# A nanobody against an AtuA-like ferredoxin-fold protein

The nanobody covers a surface of β-strands and adjoining loops, mixing hydrophobic and charged side chains, on a bacterial AtuA-like ferredoxin-fold domain-containing protein. All structures and outcomes here come from computation, not experiment.

Target sequence: MKLKDVAHGRTGDKGDISNISVIAYRDEDYPMLKEKVTAEKVKEYFSEICKGEVVRYEIDSICAMNFVLDKTLGGGVTRSLAHDKHGKALVMALMEMEI

Starting nanobody: QVQLQESGGGLVQAGGSLRLSCAASGRIDDFNSIGWYRQAPGKEREFVATIVRNGKTYYADSVKGRFTISRDNAKNTVYLQMNSLKPEDTAVYYCAAIQFTRRGGRLYDLIFDFYWGQGTQVTVSS

Numbering is sequential along each chain, without an antibody scheme. Residues are the binder's unless assigned to the target.

## Step 1: N32D/F114M

Problem: Does N32D/F114M improve predicted binding?

Solution: Yes, greatly, and it becomes the current lead. In CDR1, Asp32 rests against target Tyr57, which Asn32 only grazes. In CDR3, Met114 keeps phenylalanine's contact with target Ile17. The framework also trades one salt bridge for another. Neither mutation can be credited alone.

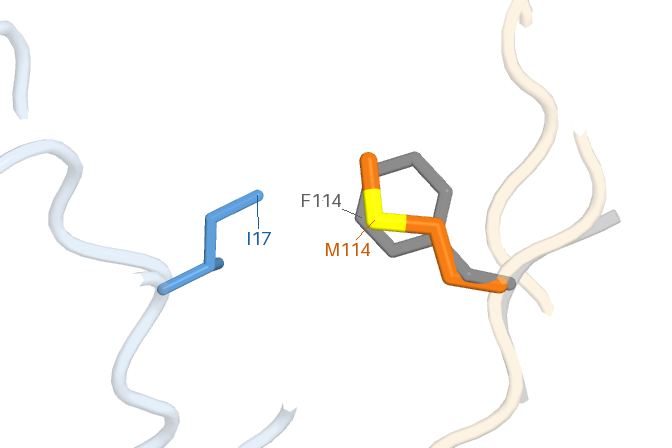
F114M beside target Ile17, with the old side chain gray, the new one orange and the target blue. Throughout, dashed lines are the polar contacts of just the one model drawn; the description keeps to bonds found in a majority of the models.

## Step 2: D32N/S33A

Problem: Weaker or stronger: the binder with D32N/S33A?

Solution: Weaker, by prediction. Asn32 loosens its contact with target Tyr57, and Ala33 lacks the serine hydroxyl that hydrogen-bonds to that tyrosine. Either loss could matter. The current lead stays.

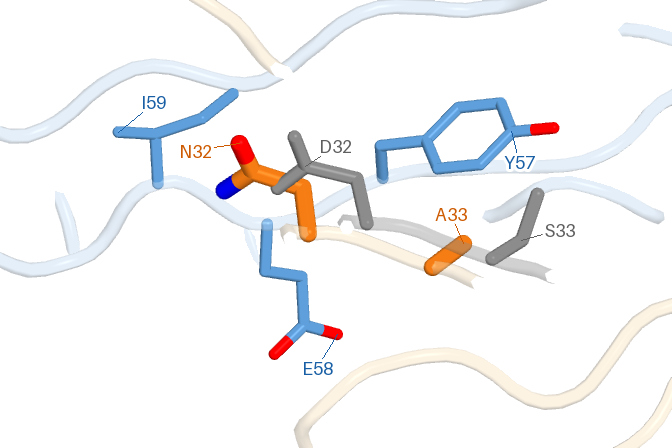
D32N/S33A near target Tyr57, Glu58 and Ile59.

## Step 3: V52D

Problem: How does V52D change binding?

Solution: It boosts predicted binding and is carried forward. In CDR2, Asp52 lies against target Tyr57, as valine does. Thr50 switches from target Val55 to that tyrosine, and framework Glu46 regains a salt bridge with target Lys71, so the benefit may be indirect.

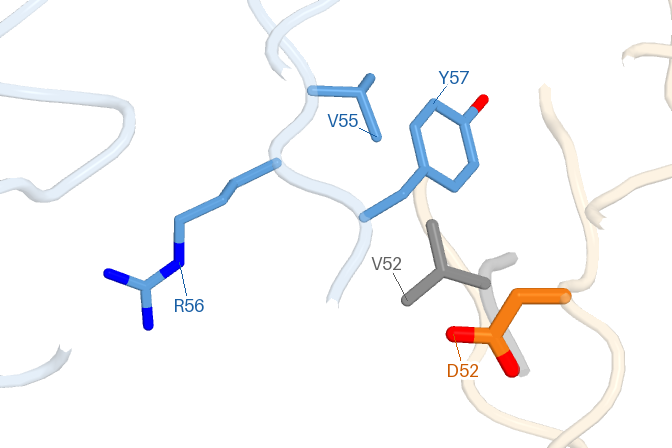
V52D beside target Val55, Arg56 and Tyr57.

## Step 4: L110D/I111L

Problem: Is L110D/I111L likely to gain or lose affinity?

Solution: Likely to lose a great deal. In the current lead's CDR3, Leu110 nestles among target Ser21, Ile23 and Ile62, while Ile111 meets target Arg10. The variant cannot be placed reliably, but burying a carboxylate in that largely hydrophobic patch is a plausible cost.

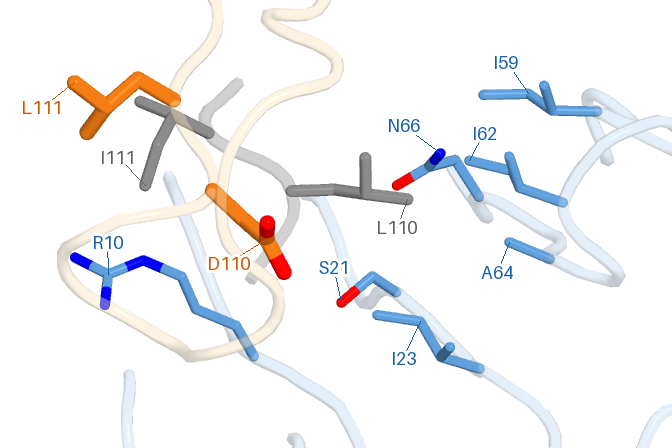
L110D/I111L laid onto the earlier pose, near target Arg10, Ser21, Ile23 and Ile62.

## Step 5: F31Y/S33A

Problem: Would ordering F31Y/S33A give me a better binder than I have now?

Solution: Yes, a better one is predicted, and it becomes the current lead. Neither ring at CDR1 position 31 steadily touches the target. Ala33 still contacts target Tyr57 but loses its hydrogen bond, while Thr50 gains one to that tyrosine and Tyr58 settles against it. CDR2 may thus compensate for the missing hydroxyl.

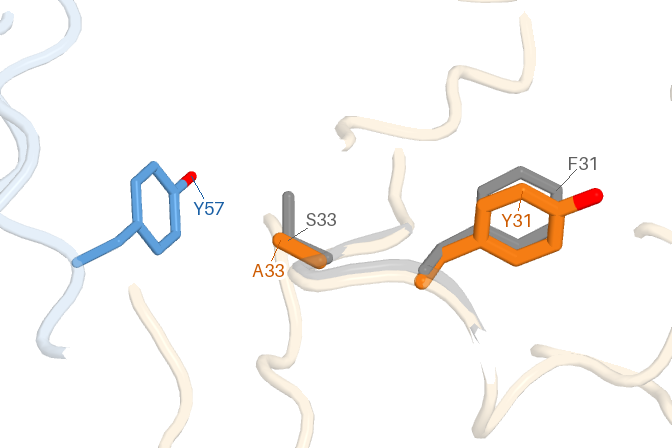
F31Y/S33A with target Tyr57.

## Step 6: Y58Q/F112M

Problem: Does Y58Q/F112M improve binding?

Solution: No, it makes predicted binding worse. In CDR2, Gln58 trades ring contacts with target Val55 and Tyr57 for a hydrogen bond to the backbone of target Arg56. In CDR3, Met112 retains target Ile17, Asn19 and Val68 but loses target Asp13 and Lys14. Broad rings may cover these strands better.

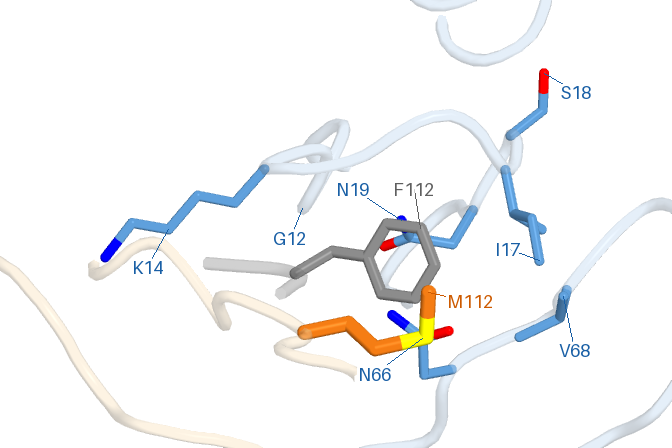
F112M among target Lys14, Ile17, Asn19 and Val68.

## Step 7: Y108R/D109G

Problem: Weaker or stronger: the binder with Y108R/D109G?

Solution: Predicted to be much weaker. In the current lead's CDR3, Tyr108 touches target Ile23 and Ile62 and hydrogen-bonds to the latter's backbone, while Asp109 forms a salt bridge with target Arg10. No trustworthy arrangement emerges for the variant. A more positive, more flexible loop may fit poorly beside that arginine.

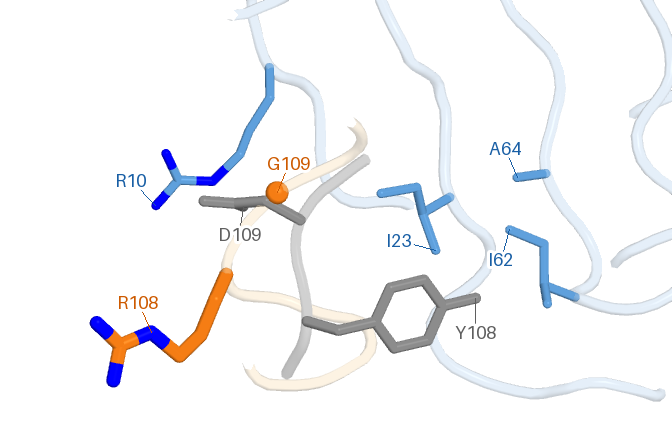
Y108R/D109G near target Arg10, Ile23 and Ile62.

## Step 8: L110H

Problem: Briefly, how does L110H change binding?

Solution: It sharply erodes predicted binding. This single mutation isolates the importance of Leu110. The variant's placement is uncertain, but a flat, polar imidazole probably suits target Ile23 and Ile62 less well than leucine's branched hydrocarbon.

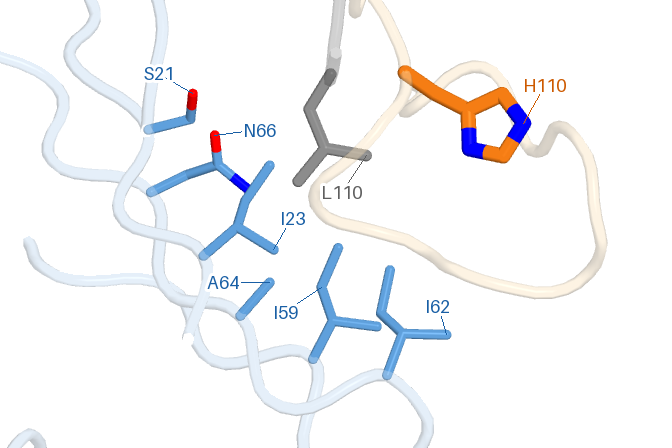
L110H laid onto the earlier pose, near target Ser21, Ile23 and Ile62.

## Step 9: L107N/L110S

Problem: Is L107N/L110S likely to gain or lose affinity?

Solution: Likely to lose heavily. In the current lead, CDR3 Leu107 lies against target His8 and Tyr25. Both leucines become polar, and the model finds no dependable binding mode. Losing Leu110 could suffice, so the role of position 107 remains unclear.

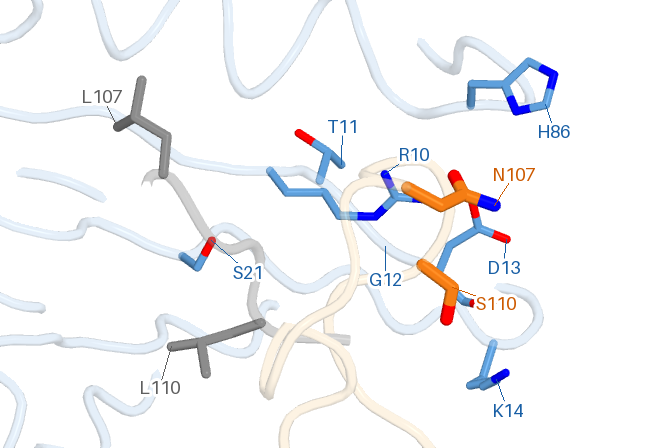
L107N/L110S laid onto the earlier pose, with target Arg10, Asp13, Lys14 and Ser21.

## Step 10: L110W

Problem: Would ordering L110W give me a better binder?

Solution: No, a far worse one is expected. Trp110 only brushes target Arg10, Ser21 and Ile23. The nanobody shifts, pulling Leu107 off target His8 and Tyr25, and Phe100 off target Ile59. Tryptophan appears too bulky for leucine's place.

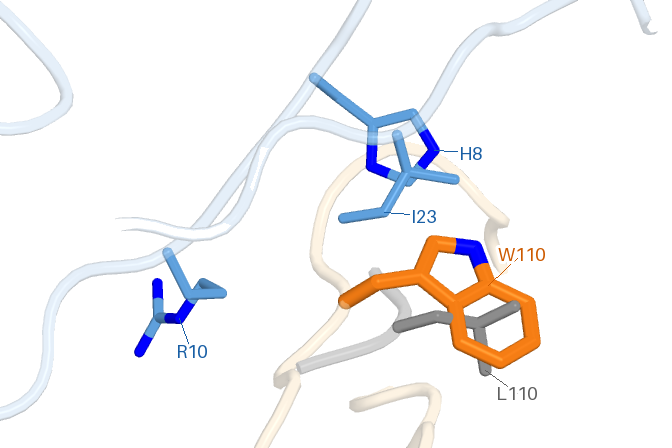
L110W near target His8, Arg10 and Ile23, with the old binder laid onto the new pose.

## Step 11: F100W/Y108H

Problem: Does F100W/Y108H improve binding?

Solution: No, modelled binding worsens. In CDR3, Trp100 gains a hydrogen bond to target Asn19 but leaves target Ile59. His108 reaches target His8 but gives up both packing and a backbone hydrogen bond with target Ile62. The new polar contacts may not repay the lost hydrophobic ones.

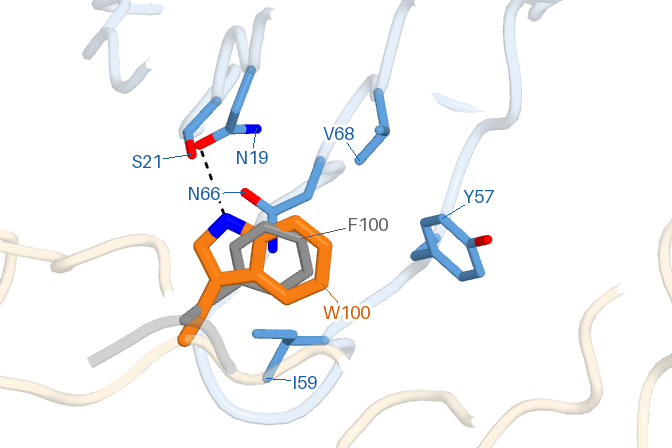
F100W among target Asn19, Tyr57, Ile59, Asn66 and Val68.

## Step 12: A33Y/M114V

Problem: Weaker or stronger: the binder with A33Y/M114V?

Solution: Far weaker, as computed. Tyr33 keeps target Tyr57 and adds a hydrogen bond to the backbone of target Glu58. Where Met114 spans target Lys14 and Ile17, the shorter valine scarcely reaches the isoleucine. Phe100 and Leu110 also shed contacts, so both added bulk and lost reach may unsettle CDR3.

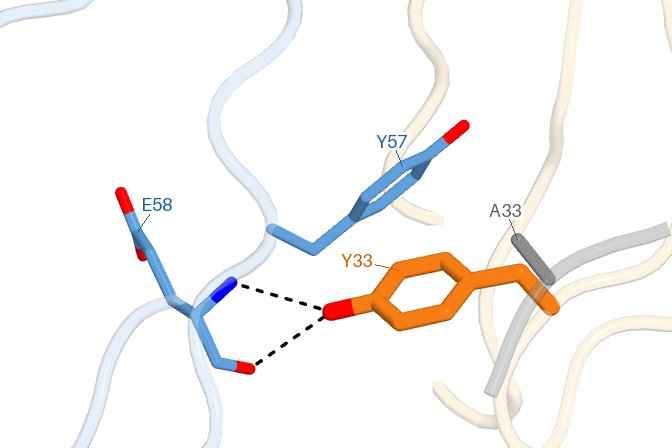
A33Y beside target Tyr57 and Glu58.

## Step 13: A33Y/F112M

Problem: In short, how does A33Y/F112M change binding?

Solution: It severely erodes predicted binding. Tyr33 again bonds to the target backbone, and Phe100 again leaves target Val68. Of phenylalanine's partners, Met112 keeps only target Asn19. Both Tyr33 variants fare badly, suggesting crowding, though neither isolates that mutation.

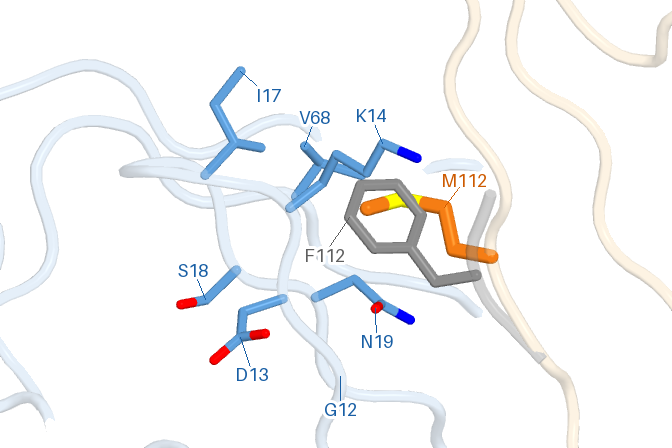
F112M among target Asp13, Lys14, Ile17, Asn19 and Val68.

## Step 14: D32Q/D109E

Problem: Is D32Q/D109E likely to gain or lose affinity?

Solution: Likely neither; predicted affinity holds, and the current lead stays. Glu109 preserves the salt bridge with target Arg10. Asp32 now only skims target Ile59, whereas Gln32 touches target Tyr57 and hydrogen-bonds to the backbone of target Glu58. Phe100 slips off target Ile59 and Val68, perhaps offsetting that gain.

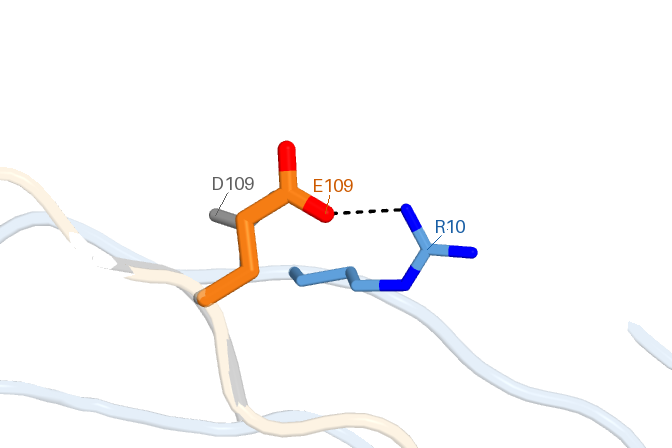
D109E beside target Arg10.

## Step 15: A33V/D109N

Problem: Would ordering A33V/D109N give me a better binder?

Solution: No, a roughly equivalent one is predicted, so it is not kept. Val33 meets target Tyr57 as alanine does. Asn109 still lies against target Arg10 without the salt bridge, suggesting that the charge is dispensable.

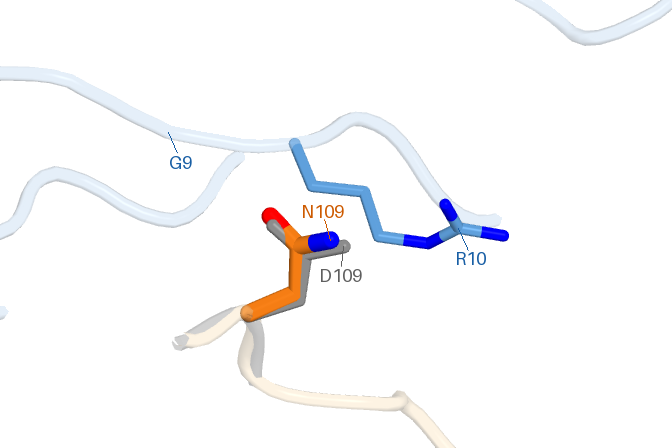
D109N beside target Gly9 and Arg10.

## Step 16: D109N/F112G

Problem: Does D109N/F112G improve binding?

Solution: No, predicted binding declines. Asn109 again forfeits the salt bridge, and Gly112 replaces extensive ring packing with just a backbone hydrogen bond to target Asn19. Since D109N is tolerated alongside A33V, the missing ring is the likelier cause.

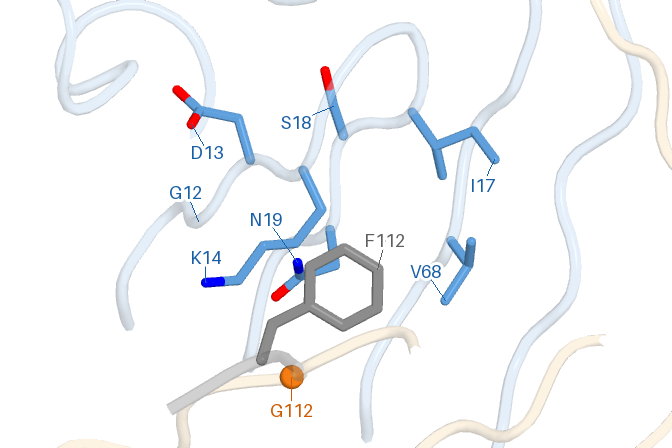
F112G among target Asp13, Lys14, Ile17, Asn19 and Val68.

## What the target wants

The best design comes from step 5. It carries F31Y/N32D/S33A/V52D/F114M and is predicted to bind far better than the start.

Final nanobody: QVQLQESGGGLVQAGGSLRLSCAASGRIDDYDAIGWYRQAPGKEREFVATIDRNGKTYYADSVKGRFTISRDNAKNTVYLQMNSLKPEDTAVYYCAAIQFTRRGGRLYDLIFDMYWGQGTQVTVSS

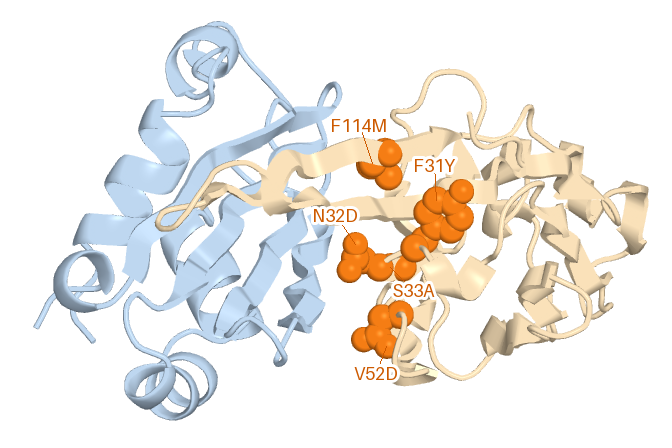
The final complex, with the target pale blue, the binder pale orange and side chains that differ from the start as orange spheres.

The predictions most clearly favor a medium-sized aliphatic side chain, leucine, at position 110, against target Ser21, Ile23 and Ile62. Paired mutations also support aromatic Tyr58, Phe100, Tyr108 and Phe112, and the long Met114 over target Lys14 and Ile17.

Around target Tyr57, they favor aspartate over valine at 52 and a small residue at 33. Beside target Arg10, position 109 appears to accept aspartate, glutamate or asparagine.

They argue against charged, polar or oversized residues at 110, tyrosine at 33, and the Y108R/D109G pair. They also disfavor trading hydrophobic packing for a new hydrogen bond.